Side-chain replacements in an antibody Fv against a DUF3224 protein

The DUF3224 domain-containing protein from Alteromonadales poses a problem of mixed chemistry. Its strands display nonpolar side chains among charged and polar ones, so a binder must make up for the water it displaces. The structures and outcomes that follow are a model's predictions, plausible but unmeasured.

Target: MTATGTFEVDLSPQKDEAAPVGRMLIDKTYQGDLVGKGIGQMISKRTDNGVAVYFAIEEFEGTLQGKSGTFTLLHNGKMSAEVQSLDITILEGSASGELTGLTGAMRIIQQDGKHSYELDFEL

Starting Fv: VH: EVQLVESGGGLVQPGGSLKLSCAASGFTFSDYDMNWVRQAPGKGLEWVARINSKANNYDTYYADSVKDRFTISRDDSKNTAYLQMNNLKTEDTAVYYCARDLYGDDDAFDYWGQGTLVTVSS VL: QTVVTQEPSLTVSPGGTVTLTCGSSTGVPLVWMLFNWVQQKPGQAPRGLIGSTAFRISGTPARFSGSLLGGKAALTLSGVQPEDEAEYYCLLQYGTTRVFGGGTKLTVL

Predicted complex (target, then binder):
Amino acid sequence: MTATGTFEVDLSPQKDEAAPVGRMLIDKTYQGDLVGKGIGQMISKRTDNGVAVYFAIEEFEGTLQGKSGTFTLLHNGKMSAEVQSLDITILEGSASGELTGLTGAMRIIQQDGKHSYELDFEL
Amino acid sequence: EVQLVESGGGLVQPGGSLKLSCAASGFTFSDYDMNWVRQAPGKGLEWVARINSKANNYDTYYADSVKDRFTISRDDSKNTAYLQMNNLKTEDTAVYYCARDLYGDDDAFDYWGQGTLVTVSS
Amino acid sequence: QTVVTQEPSLTVSPGGTVTLTCGSSTGVPLVWMLFNWVQQKPGQAPRGLIGSTAFRISGTPARFSGSLLGGKAALTLSGVQPEDEAEYYCLLQYGTTRVFGGGTKLTVL
């Protein structure tokens, strides 16, 4: 099954004096087949030769095609001159409410400052 | 005190060449990435080229507009960065600044030179 | 080709608050981007204000702050002073890409 829509995102950089890596708070508002809030934390690292990685844990609360619940998204991203990859998956066992047993993977598309998603899922 | 001083600008005809220098003092030059940024008269800033620090193998990067015509280099023993400009065009007319950049997680163009004017004119 | 877009001009009264924005045309997700802010006063060389999106470079007054708002970088000046009248450039960094915005001319009236 496929869910589609858009989201708005705010990223809040956090700088810890002792932390050697970048950290951001994620605040998303989903519209479309997902309706609700995504709140997360991200850690990241970049190199001077243009390689970057990030990892995030994002908690969704809201509805998926009218079914209420929560679930956790795991982000694993890498960018280099040759390759951009971004795996976003539902953490197995994380879903609650009417979404209990939810599994899936999400793709994000950014164009002109707008963010779209496609969630391939099984319930 | 950190200082960056550009030199080597001047008047040149289209198709000509110039070599710019950026003399640095007041910091450990080999620890920093160095950049060239230009500003055409009455226009905004345009990033031109970057050369990484010693720790990052002196890798070089260029804006598409200057690729294959310009070469950035550095001599850490002289605390100097260079921009060799070949096959100059009228659109290369600008003030050329050098700017330093920190290696690692805190990217910043914190110190800039005063610039050197390059005029490409028939 | 990546385009970085800034407001061409903004006006603020002394003591007021103004927010300058910086948007990118790239399809690259925001998470990969860092933004720097650079100030240039008339007849002067540029100077760095904000690095890594949110962090004041040494010597930057506390009234300047950087953030990410609504998918754009933002420079907020709170309690604007007459000496803040300048042109402000946003520099986008991702991977090895470096692109300046067109600049915002801030007028303090």

Numbering is sequential along each chain. Antibody residues are marked heavy-chain or light-chain, and their contact partners all belong to the target. Each variant is built on the reference, the best design so far.

Light-chain V31P replaces a valine resting on target M42 and Y54. With proline introduced, predicted affinity rises sharply, and this becomes the reference. Proline keeps both contacts, reaches L11 and makes a backbone hydrogen bond to R46, while light-chain G71 pairs with the backbone of V9. The ring probably stiffens the loop in a suitable shape.

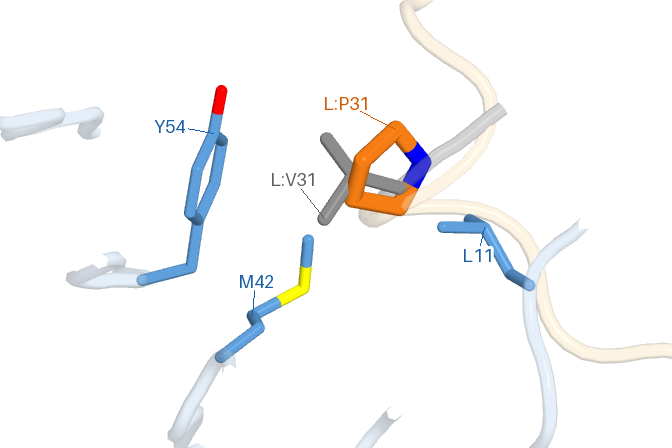
Light-chain V31P, old side chain gray and new orange, with target L11, M42 and Y54 in blue. Dashes in these pictures mark polar contacts in a single prediction; only those that persist from model to model count as bonds in the text.

Light-chain P29L replaces a proline that grazes target Q84 and Q110. Against the reference, it likely loses heavily on binding. The model finds no reliable pose, so contacts cannot explain the loss.

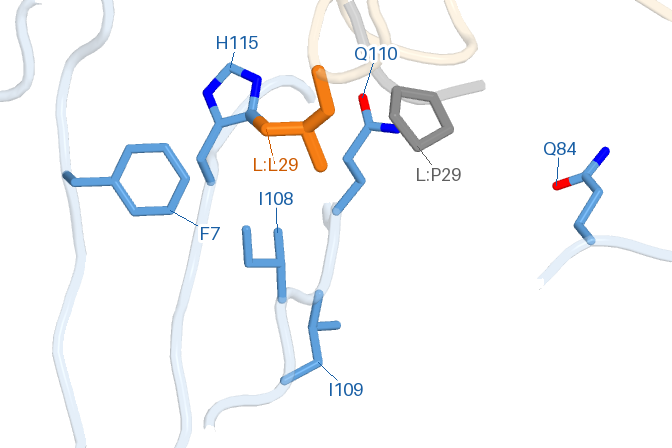
Light-chain P29L with target Q84, I108 and Q110.

Heavy-chain N52Y/light-chain L34Q alters an asparagine skimming target D48 and a leucine lying against R46. The result is probably a much worse binder. No dependable complex emerges, and either added bulk or lost nonpolar packing could be responsible.

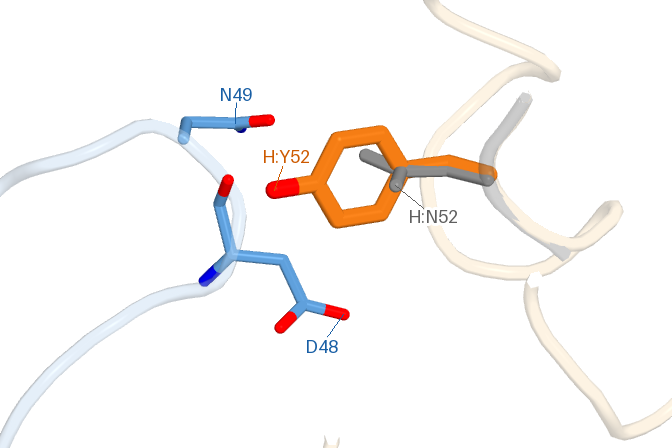
Heavy-chain N52Y, laid onto the reference pose, with target D48 and N49.

Heavy-chain D106W/light-chain L34E changes an aspartate salt-bridged to target K15 and the same leucine on R46. With both introduced, predicted affinity falls steeply. The pose is uncertain, but offering the arginine an opposite charge is apparently not enough in this pairing.

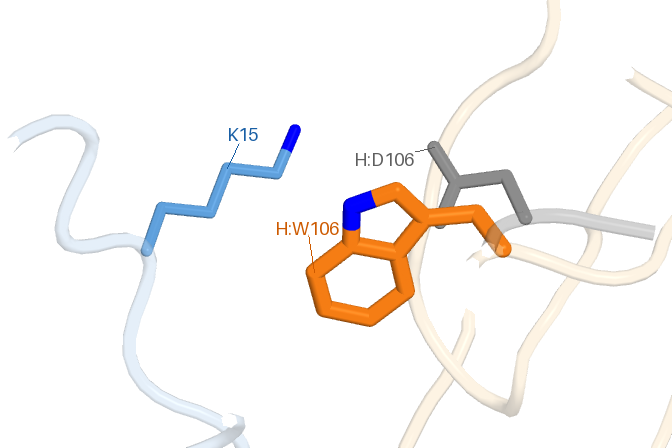
Heavy-chain D106W with target K15.

Light-chain P29L/W32F/T96V changes the proline near target Q84, a tryptophan covering A52, Y54 and G77 through M79, and a threonine brushing N49 and G50. The combination likely wins on binding and becomes the reference. Leucine contacts Q84 and L86, and its backbone and that of light-chain G27 hydrogen-bond to Q84. Phenylalanine adds V53 and Q84, and valine meets N49. Since the leucine fares badly alone, it may need the smaller aromatic ring nearby.

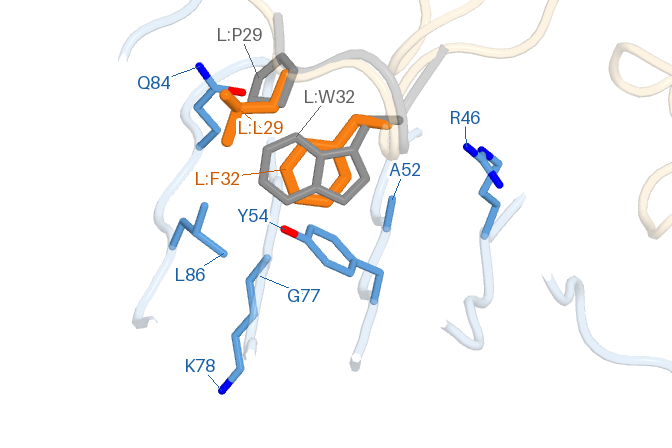
Light-chain P29L/W32F with target A52, Y54, Q84 and L86.

Heavy-chain Y103S with light-chain L29P/F32W replaces a tyrosine on target D48, the leucine on L86 and the phenylalanine on Y54. This is probably a far weaker binder. Serine scarcely reaches D48, and the L86 contact and Q84 hydrogen bonds disappear, suggesting a less well seated light-chain loop.

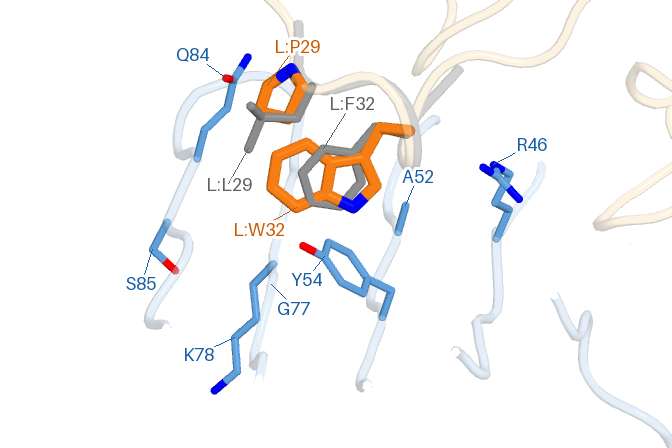
Light-chain L29P/F32W with target A52, Y54 and Q84.

Light-chain T26L/G27L changes residues whose backbones hydrogen-bond to target Q110 and Q84, respectively. With the leucines introduced, predicted affinity falls. The Q84 bond survives but the Q110 bond does not, perhaps because larger side chains shift the loop.

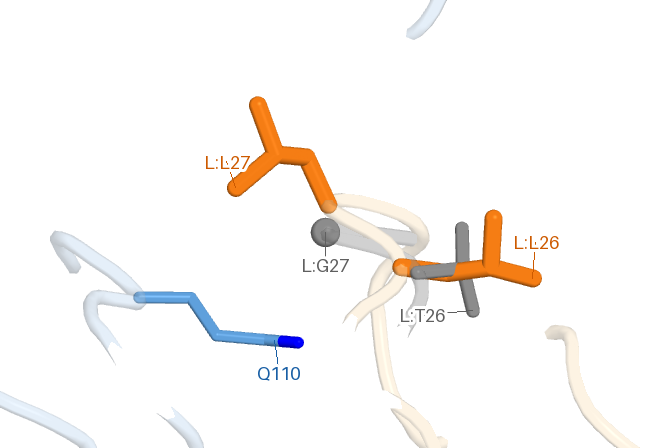
Light-chain T26L/G27L with target Q110.

Heavy-chain N56I/D59T with light-chain G95D replaces an asparagine hydrogen-bonded to target D48, an aspartate near N49 and a glycine skirting G50 and M79. Against the reference, the set likely loses on binding. Isoleucine touches D48 without the hydrogen bond, threonine has no stable partner, and the new aspartate gains no contact. The lost bond or the unpaired charge could contribute.

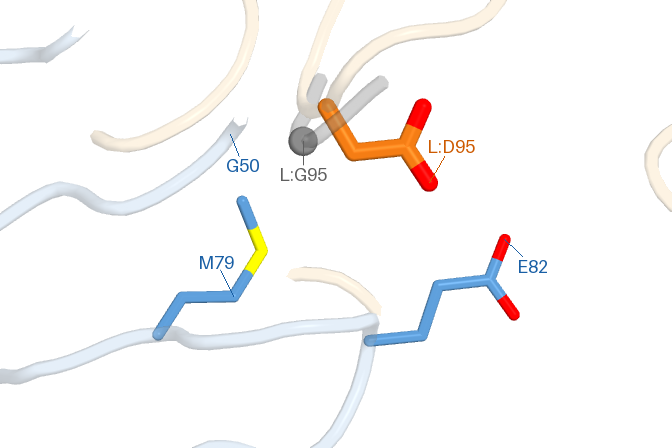
Light-chain G95D with target G50, M79 and E82.

Light-chain T26L/F32W changes the threonine bonded to target Q110 and the phenylalanine on the Y54 patch. Much weaker binding is expected. The threonine's bond goes, as do the loop's backbone bonds to Q84, and a new bond from light-chain Y94 to Q84 seems unable to compensate.

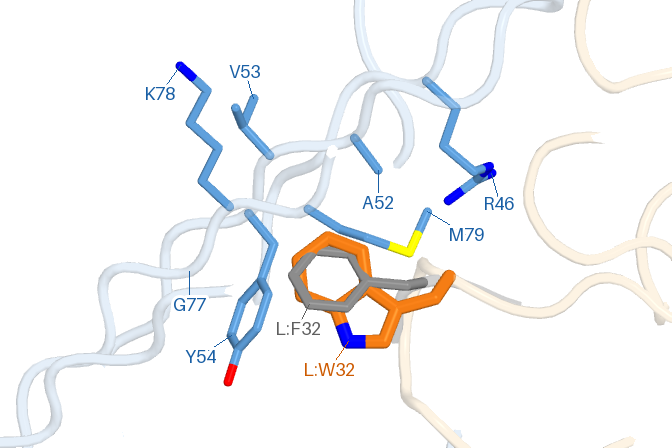
Light-chain F32W with target A52, Y54 and M79.

Light-chain T26Y replaces only the threonine bonded to target Q110. With tyrosine introduced, predicted affinity drops sharply. No trustworthy pose remains to show why, although poor tolerance of bulk would also fit the leucine variants here.

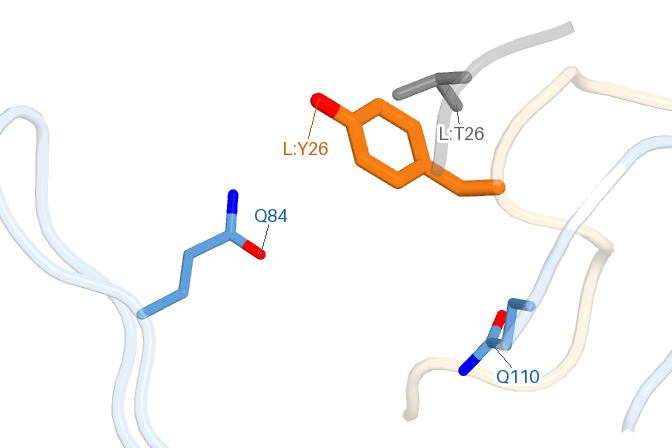
Light-chain T26Y with target Q84 and Q110.

Light-chain L29Y/G95D alters the leucine on target Q84 and L86 and the glycine near G50 and M79. The pair likely loses on binding by a wide margin. Tyrosine reaches Y54, I108 and H115, but light-chain T26 and G27 lose their hydrogen bonds. The ring may displace the loop, though the aspartate could share the blame.

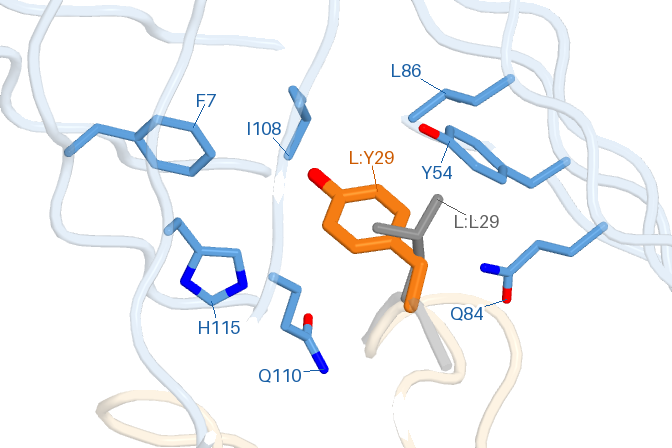
Light-chain L29Y with target Y54, L86, I108 and H115.

Heavy-chain Y103Q with light-chain A54V/T97N changes the tyrosine on target D48, an alanine on P13 and a threonine hydrogen-bonded to E82. This is probably a worse binder. Valine keeps P13, but glutamine hardly meets D48, the E82 bond vanishes, and light-chain T53 and F55 release P13 and Q14. These scattered losses may add up.

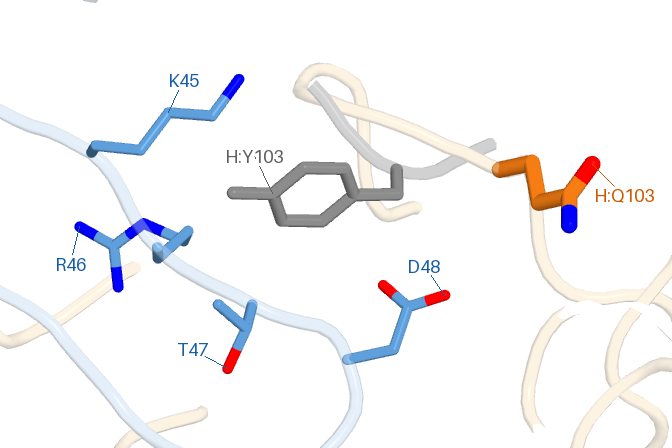
Heavy-chain Y103Q with target K45 through D48.

Heavy-chain Y103G/light-chain G95A replaces the tyrosine on target D48 and the glycine near G50 and M79. With both introduced, predicted affinity falls greatly. Yet alanine settles against G50 and M79, and heavy-chain N52 and D105 gain hydrogen bonds to the target backbone. The contacts leave the loss unexplained, though adding or removing glycine can change a loop's preferred shape.

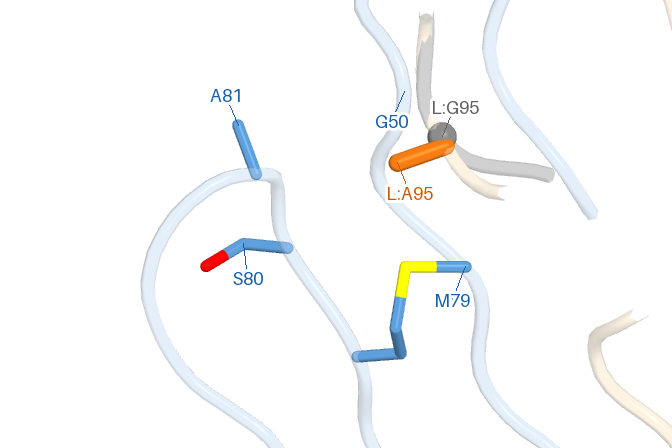
Light-chain G95A with target G50 and M79.

Heavy-chain N56Y replaces the asparagine hydrogen-bonded to target D48. It likely ties with the reference on binding and is not carried forward. Tyrosine spreads over T47, D48 and N49, and heavy-chain N52 bonds to the D48 backbone, plausibly offsetting the lost bond.

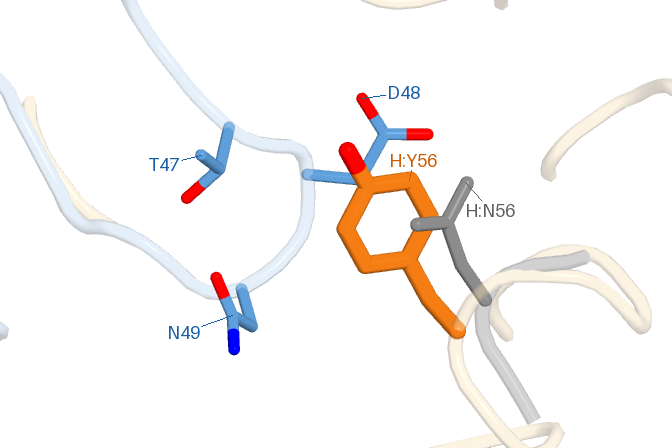
Heavy-chain N56Y with target T47, D48 and N49.

Heavy-chain N56S/Y103N changes both the asparagine and the tyrosine that contact target D48. The variant is probably a better binder and becomes the reference. Serine preserves the hydrogen bond, while the new asparagine only grazes D48. Heavy-chain N52 and D105 bond to the backbones of D48 and R46, and the latter also leans on R46. Smaller polar residues may let the loops approach more closely, but neither replacement can be credited alone.

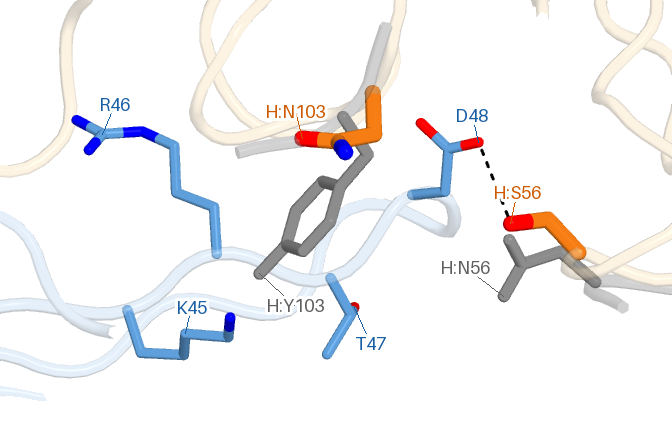
Heavy-chain N56S/Y103N with target K45 through D48.

Light-chain F32W replaces only the phenylalanine on target A52, Y54 and G77 through M79. With tryptophan introduced, predicted affinity falls sharply. The larger ring adds V53 and Q84, but light-chain L29 loses its packing against Q84, heavy-chain D105 its packing against R46, and light-chain G71 its bond to V9. The indole probably props the surrounding interface apart.

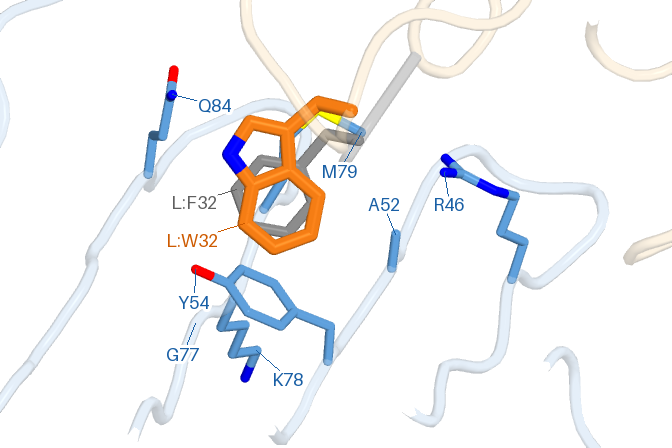
Light-chain F32W with target Y54, M79 and Q84.

The best design carries heavy-chain N56S/Y103N and light-chain P29L/V31P/W32F/T96V. It has a confidently modelled interface and is predicted to bind far better than the start.

Final Fv: VH: EVQLVESGGGLVQPGGSLKLSCAASGFTFSDYDMNWVRQAPGKGLEWVARINSKASNYDTYYADSVKDRFTISRDDSKNTAYLQMNNLKTEDTAVYYCARDLNGDDDAFDYWGQGTLVTVSS VL: QTVVTQEPSLTVSPGGTVTLTCGSSTGVLLPFMLFNWVQQKPGQAPRGLIGSTAFRISGTPARFSGSLLGGKAALTLSGVQPEDEAEYYCLLQYGVTRVFGGGTKLTVL

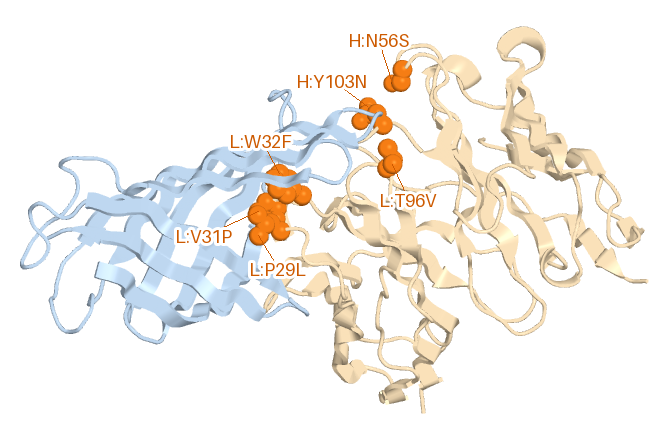
The final complex, target pale blue and binder pale orange, with side chains that differ from the start as orange spheres.

The predictions favor compact nonpolar side chains on the target's strands. The clearest preferences are light-chain P31 against M42 and Y54 and light-chain F32 against A52, Y54 and M79. Light-chain L29 suits L86, though it succeeds only in designs that also carry F32 and V96 on that chain. Backbone hydrogen bonds tie this loop to Q84 and Q110, and the light-chain framework to V9 and L11. Around target K45 through D48, the favored design is polar, with heavy-chain N52 and S56 bonding to D48 and heavy-chain D105 pairing with K45.

The predictions argue against tryptophan at light-chain 32 and bulk at light-chain 26. Replacing light-chain L34 or G95 also looks unfavorable, although that evidence comes only from combined replacements. A side chain that touches more of this target is not expected to help if it costs the neighboring residues their packing and hydrogen bonds.